# Minibinder substitutions against ribosomal protein bS6

The target is the small ribosomal subunit protein bS6 from Bacillota.

Target sequence: MNKYEILYIIQNGIDDDQKSSTVEKYSKLVETLNGKVESVDKWGTKKYAYPIDYKNEGYYVLMNFEADDTVPAEIRRQMGNDENVVREMIIRK

Starting minibinder: MELEVYVKARLKSTEPDLPEDLEVYYDKKTGKVYIRAEGEEPVEVRKMKEPPSLREVNELIEEFLKQ

In silico complex, binder last:
């Protein structure tokens, strides 16, 4: 078990219900994989410093969790396949 | 480079020349922060007294990609 922090950004073009569903998806995924979610902090819509794909803002979520070493890779794999997640970055604490 | 990866990041894009997978390094001894796009050499982007937070990392990556 190690501590991780992940910042991920949800595309801003989906509605609040889909944003909430996406946030719940990843907190549940941690628990399904036998991890513990320590916090989920919805920072909300924030402007990018530089537009990518003609978009200048996204919905920021910070999640802190504890899990074994295999869990972050699976989270990143599912986020990679998730059309609503446009960025993710992760630290092992 | 002998530094270990501090942050692994992915930014999805349809732009053909924009790297999507990035690694960020922090050298505790010098305070230097480096960004490495896949297949490239690391580039020093900043000096910081403490390791950058993920919010700071995101901003540094955006600045790096602007170049």
């Amino acid at each position: 078990m190690n501590k991780y922090e992940i910042l991920y950004i949800i595309q801003n073009g989906i509605d609040d219900d889909q944003k909430s569903s996406t946030v719940e998806k990843y907190s549940k995924l941690v628990e399904t994989l036998n991890g513990k979610v320590e916090s989920v902090d919805k920072w909300g819509t924030k402007k990018y410093a530089y537009p990518i794909d003609y978009k200048n803002e996204g919905y920021y979520v910070l999640m802190n969790f504890e899990a074994d070493d295999t869990v972050p890779a699976e989270i990143r794999r599912q986020m990679g396949n998730d059309e609503n997640v446009v960025r993710e970055m992760i630290i092992r604490k | 480079m002998e530094l270990e990866v501090y942050v692994k990041a992915r930014l999805k894009s349809t732009e053909p020349d924009l790297p999507e997978d990035l690694e960020v390094y922090y050298d505790k001894k010098t305070g230097k922060v480096y960004i490495r796009a896949e297949g490239e050499e690391p580039v020093e982007v900043r000096k910081m007294k403490e390791p950058p937070s993920l919010r700071e990392v995101n901003e540094l990556i955006e600045e790096f990609l602007k170049q």

Every structure and outcome here is computed, and none is measured in an assay.

## The binder's first strand, loop and helix

R10P vs. the running best, the starting design: predicted to be far weaker. In the binder's first strand, R10 pairs backbone to backbone with target E88 and hydrogen-bonds to the backbone of target R76. With proline both bonds go, the pose shifts, and binder K8 loses its pairing with target I90. Proline has no backbone NH to donate, which probably disrupts the strand pairing.

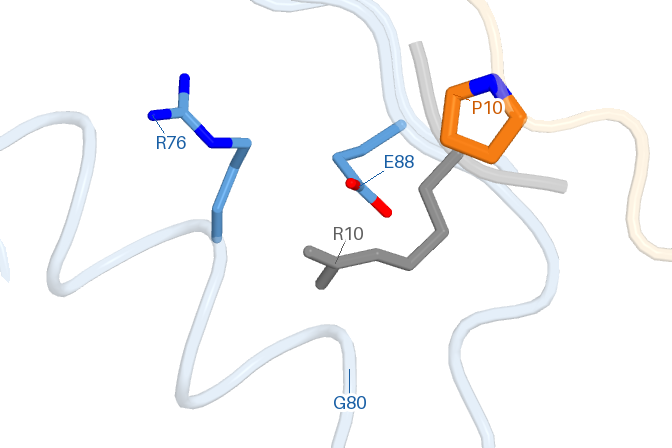
R10P near target R76, G80 and E88, with the old side chain gray, the new one orange and target residues blue. These views use one predicted model apiece and draw its polar contacts as dashes; the description keeps to bonds found in a majority of the models.

Computed scoring of N58L against the target places it below the running best. N58, on the binder's helix, hydrogen-bonds to target Y60 and R87 while resting against M89. Leucine contacts target Y60 and M89 but makes neither bond, suggesting that nonpolar contact cannot replace the amide here.

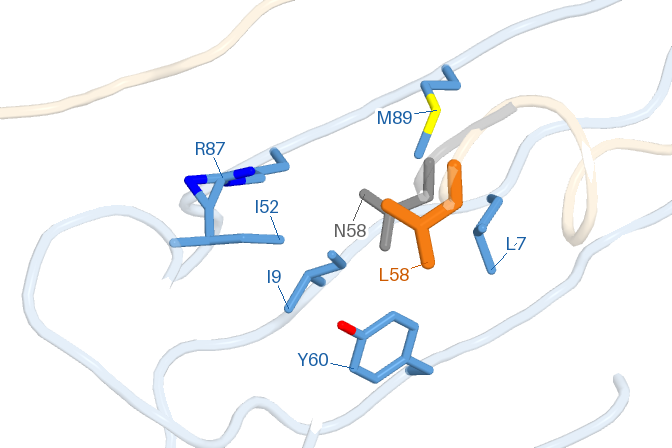
N58L with target Y60, R87 and M89.

As a variant of the running best, E15N is predicted to be a stronger binder. In the binder's loop, E15 bonds to the backbone of target D53 but also brings two negative charges together. Neutral asparagine only grazes D53, so relief from repulsion seems to outweigh the lost bond. E15N is carried forward.

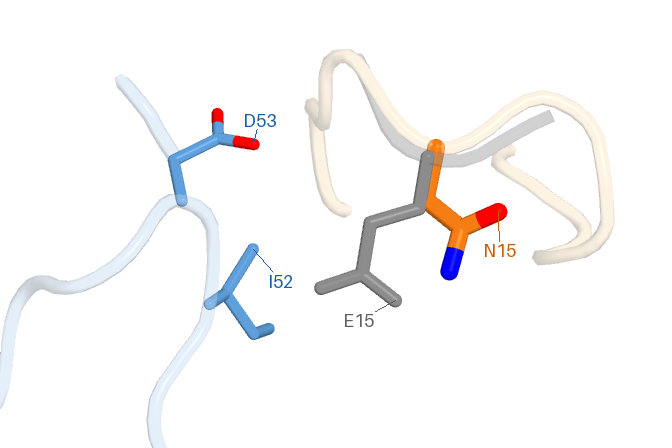
E15N beside target I52 and D53.

N58E vs. the running best: far weaker in the prediction. Glutamate keeps the hydrogen bond to target Y60 and forms a salt bridge with R87, yet binder E62 loses its packing against target Y48 and R87. E62 already pairs with that arginine, so a second acid one helical turn away may compete with it.

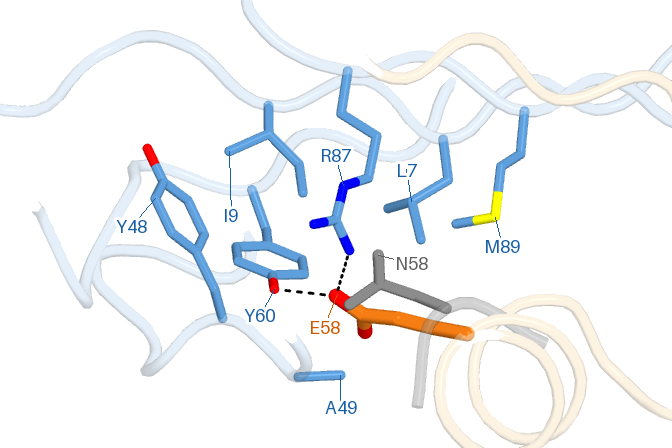
N58E among target Y48, Y60, R87 and M89.

Scoring places I61V below the running best in predicted binding. Neither isoleucine nor valine makes a consistent target contact from this helix position, so the contacts do not explain the loss.

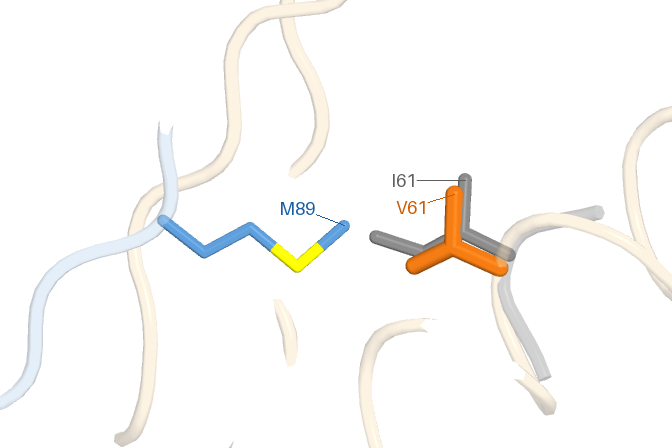
I61V with target M89.

As a variant of the running best, K8I is expected to bind far more weakly. Isoleucine preserves the strand's backbone bond to target I90, removes a positive charge near target R76, and lies against R76 and R92. Salt bridges also appear from binder R10 to target E88 and from binder D21 to target R76. These changes look favorable and leave the result unexplained.

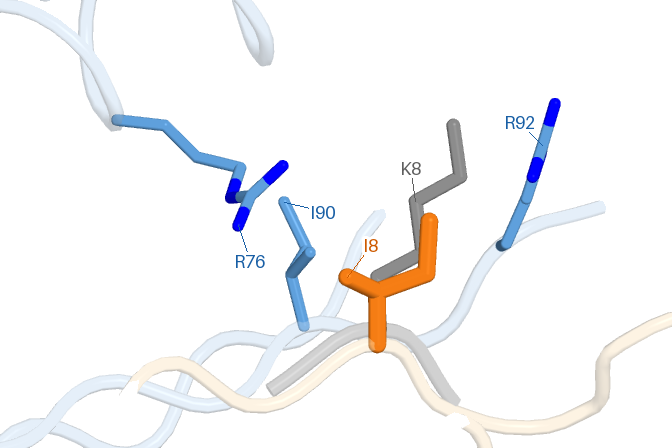
K8I with target R76, I90 and R92.

L54V vs. the running best: computed to be far weaker. From the helix, L54 nestles among target E5, I6, L7, M89 and I91, a largely hydrophobic patch of sheet. Valine no longer reaches I6, and binder N58 loses its bond to target Y60. The shorter, beta-branched side chain probably fills the patch less well, and it is generally less suited to a helix.

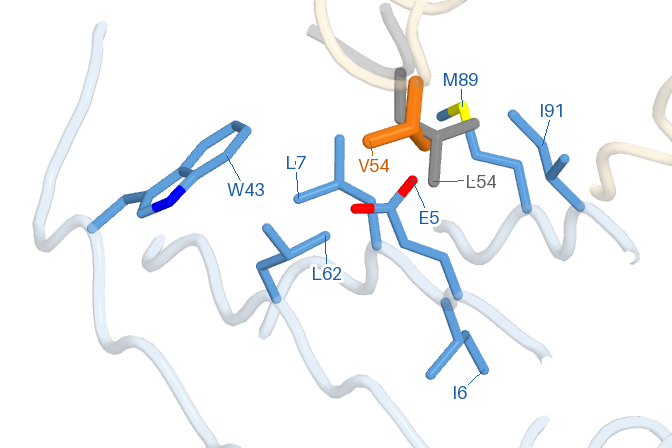
L54V against target E5, I6, L7, M89 and I91.

Computed scoring puts T14N far below the running best. Loop residue T14 sits against target D53 and hydrogen-bonds to it through both backbone and side chain. Asparagine hardly touches D53, and binder R10 also loses its bond to the backbone of target R76. Threonine appears to anchor the loop in a way that polarity alone does not ensure.

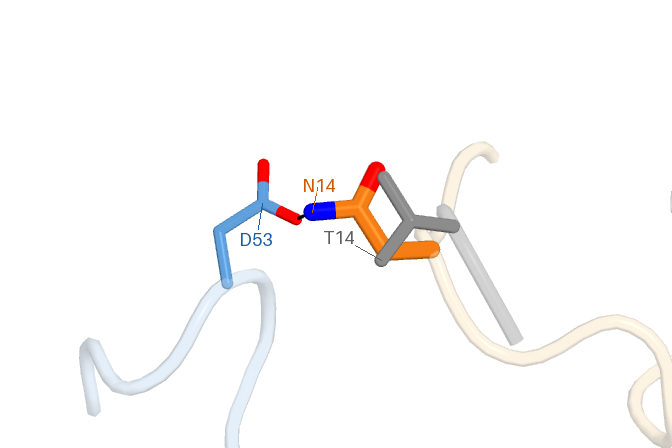
T14N beside target D53.

As a variant of the running best, which now carries N15, N58L is predicted to be a far weaker binder. The hydrogen bonds to target Y60 and R87 again disappear. This time binder V7 also loses contact with target M89, and binder L54 with target L7 and M89, hinting that N58 helps seat the surrounding hydrophobic residues.

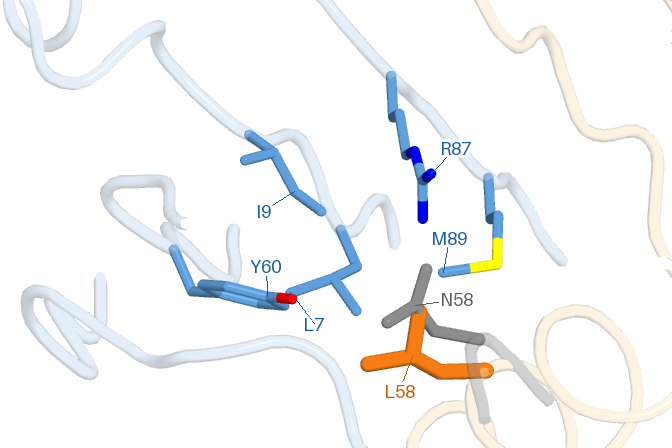
N58L with target L7, Y60, R87 and M89.

K8S vs. the running best: far weaker, as modelled. Serine retains the backbone pairing with target I90 and replaces the like-charge encounter with target R76 with hydrogen bonds, while binder R10 loses its bond to that residue's backbone. As with isoleucine, removing the apparent repulsion brings no benefit.

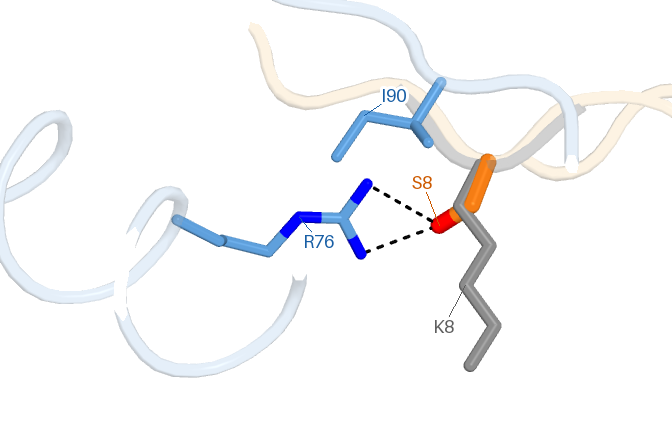
K8S with target R76 and I90.

Scoring of T14H places its predicted binding below the running best. Histidine reproduces threonine's hydrogen bonds and packing with target D53, and binder L65 gains contact with target Y50. Holding on to D53 may be why histidine costs less than asparagine, but the contacts do not show why it trails threonine.

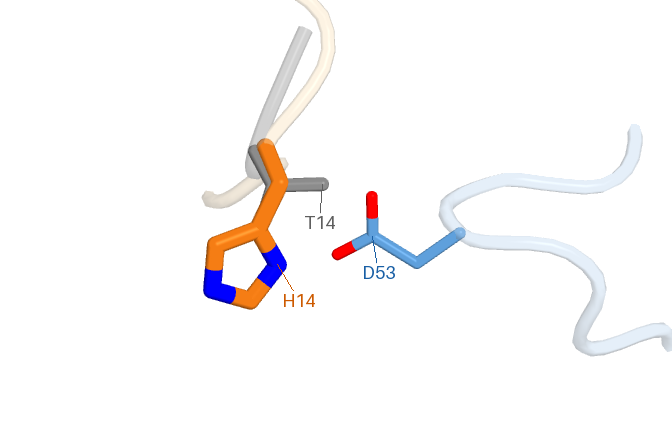
T14H beside target D53.

## The target's sheet, from W43 to E88

As a variant of the running best, R55W is expected to be a weaker binder. On the helix, R55 lies against target W43 and K46, its positive charge close to the lysine's. Tryptophan removes that charge, keeps both contacts and adds target Y60. Its bulky double ring may fit awkwardly, although the contacts show no clear penalty.

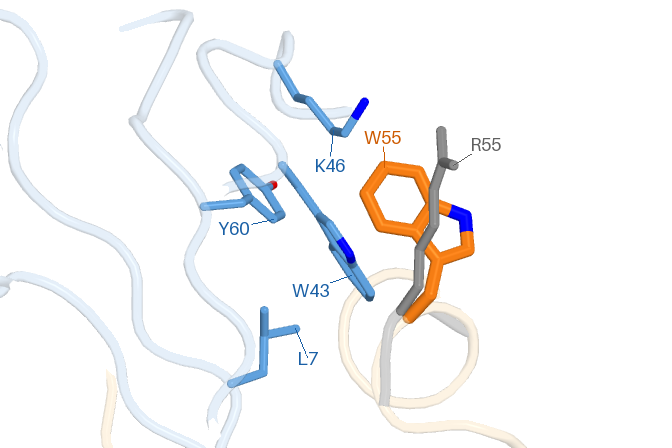
R55W among target W43, K46 and Y60.

R10H vs. the running best: predicted to be far weaker. Histidine keeps the backbone pairing and packing with target E88 but loses the bond to the backbone of target R76, and binder L54 slips off target M89. With proline also unfavorable, this suggests that arginine's long side chain contributes something beyond the strand pairing.

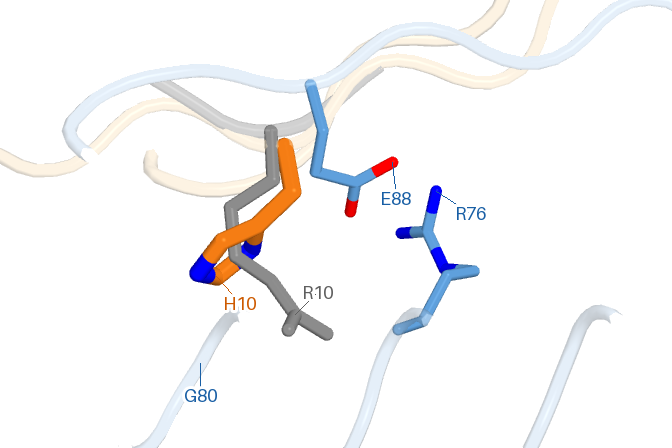
R10H with target R76, G80 and E88.

Computed scoring of R55Y places it above the running best. Tyrosine keeps the contact with target W43, trades K46 for Y60 and removes the like-charge pair, while binder I61 settles against target M89. Tryptophan is also neutral and aromatic, so the gain probably depends on the particular fit of tyrosine's smaller ring. R55Y is carried forward alongside E15N.

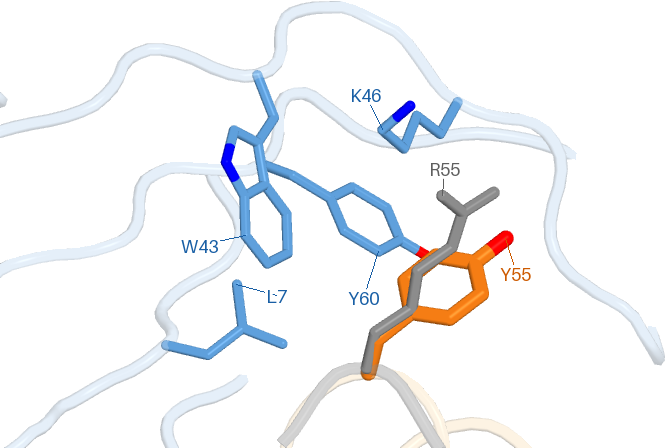
R55Y among target W43, K46 and Y60.

## Around target D53, Y60 and R76

As a variant of the running best, S13P is modelled as a far weaker binder. In the binder's loop, S13 only brushes target I52 and D53, and proline brushes D53 alone. So small a change in contacts does not account for the drop. Proline may restrict the loop's shape between K12 and T14, both of which bond to the target.

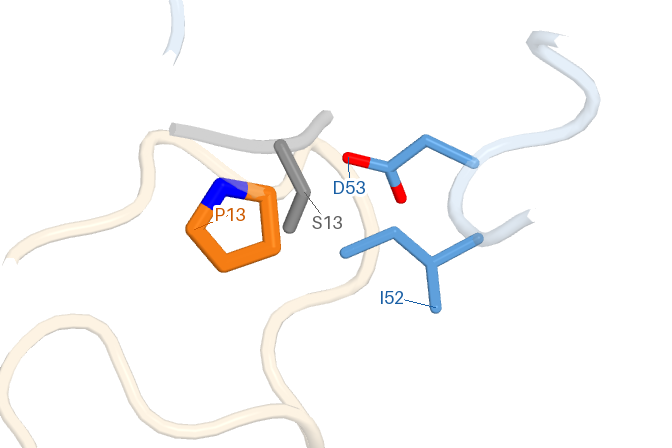
S13P near target I52 and D53.

N58Y vs. the running best: far weaker by prediction. Tyrosine spreads across target I9, Y60, R87 and M89 and still bonds to R87, but the bond to Y60 is gone. Binder E62 loses its packing with target Y48 and R87, as it does with N58E. The site seems to prefer a compact, neutral side chain that bonds to both partners.

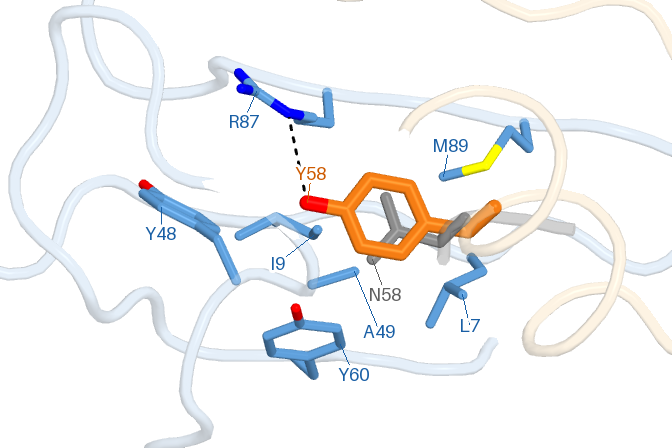
N58Y among target I9, Y48, Y60, R87 and M89.

Scoring places N15V about level with the running best in predicted binding. Asparagine grazes target D53 and valine grazes I52 and D53, while binder T14 loses its packing on D53. The tie between polar and nonpolar residues supports the idea that the earlier gain comes from removing glutamate's charge. The running best keeps N15.

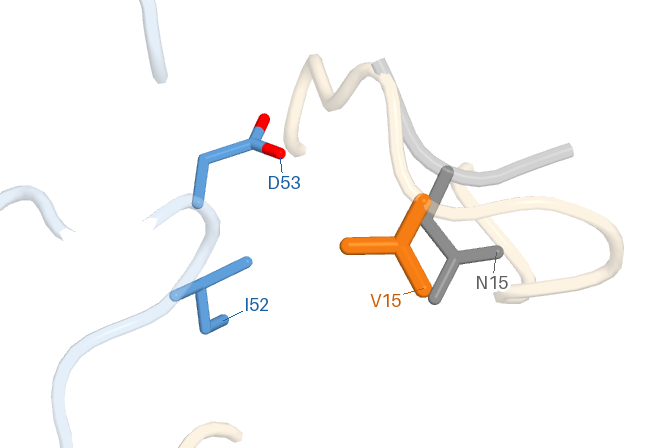
N15V beside target I52 and D53.

As a variant of the running best, now carrying Y55, K8S is predicted to be a weaker binder. Serine again keeps the backbone bond to target I90 and adds hydrogen bonds to target R76. No contact is lost, so the preference for lysine remains unexplained.

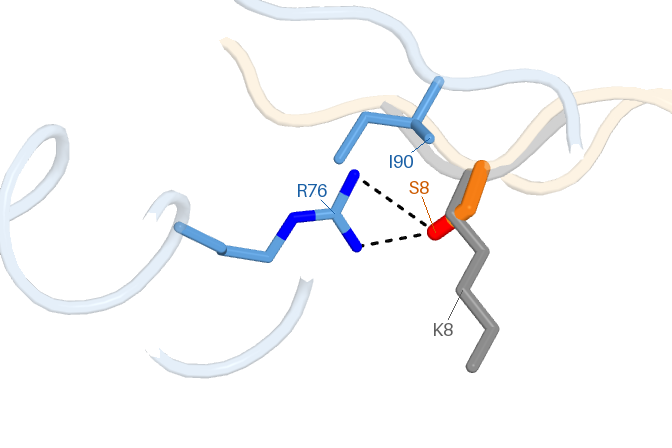
K8S near target R76 and I90.

## The whole interface

The best design overall is E15N/R55Y. It is predicted to bind far better than the starting design, and its interface is modelled with confidence.

Final sequence: MELEVYVKARLKSTNPDLPEDLEVYYDKKTGKVYIRAEGEEPVEVRKMKEPPSLYEVNELIEEFLKQ

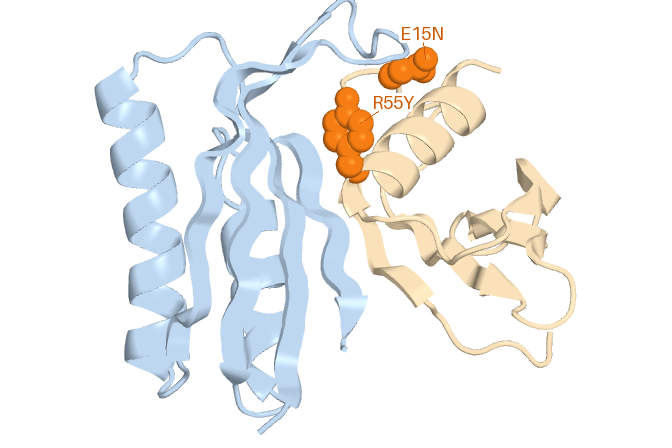
The final complex, with the target pale blue, the binder pale orange and the side chains of E15N/R55Y as orange spheres.

The predictions favor a binder that extends the target's sheet, with the backbones of binder K8, R10 and K12 paired to target I90, E88 and V86. Lysine at 8 and arginine at 10 outperform every replacement tried, though their side-chain contacts do not fully explain why. Binder Y6, V7 and A9 cover target M89 and I91, and binder K12 bonds to the target backbone around M79 to V85.

On the binder's helix, the predictions favor leucine at 54 to fill the hydrophobic patch, tyrosine at 55 against target W43 and Y60, and isoleucine over valine at 61. Position 58 does best with asparagine, bridging target Y60 and R87, while nearby binder E62 forms a salt bridge with R87. In the loop, they favor threonine at 14 to bond with target D53 and an uncharged residue at 15.

They disfavor proline at binder positions 10 and 13, glutamate at 15, a shorter side chain at 54, tryptophan at 55, and a nonpolar, acidic or bulky residue at 58. Added contacts alone are a poor guide, since several designs gain them and are still predicted to bind more weakly.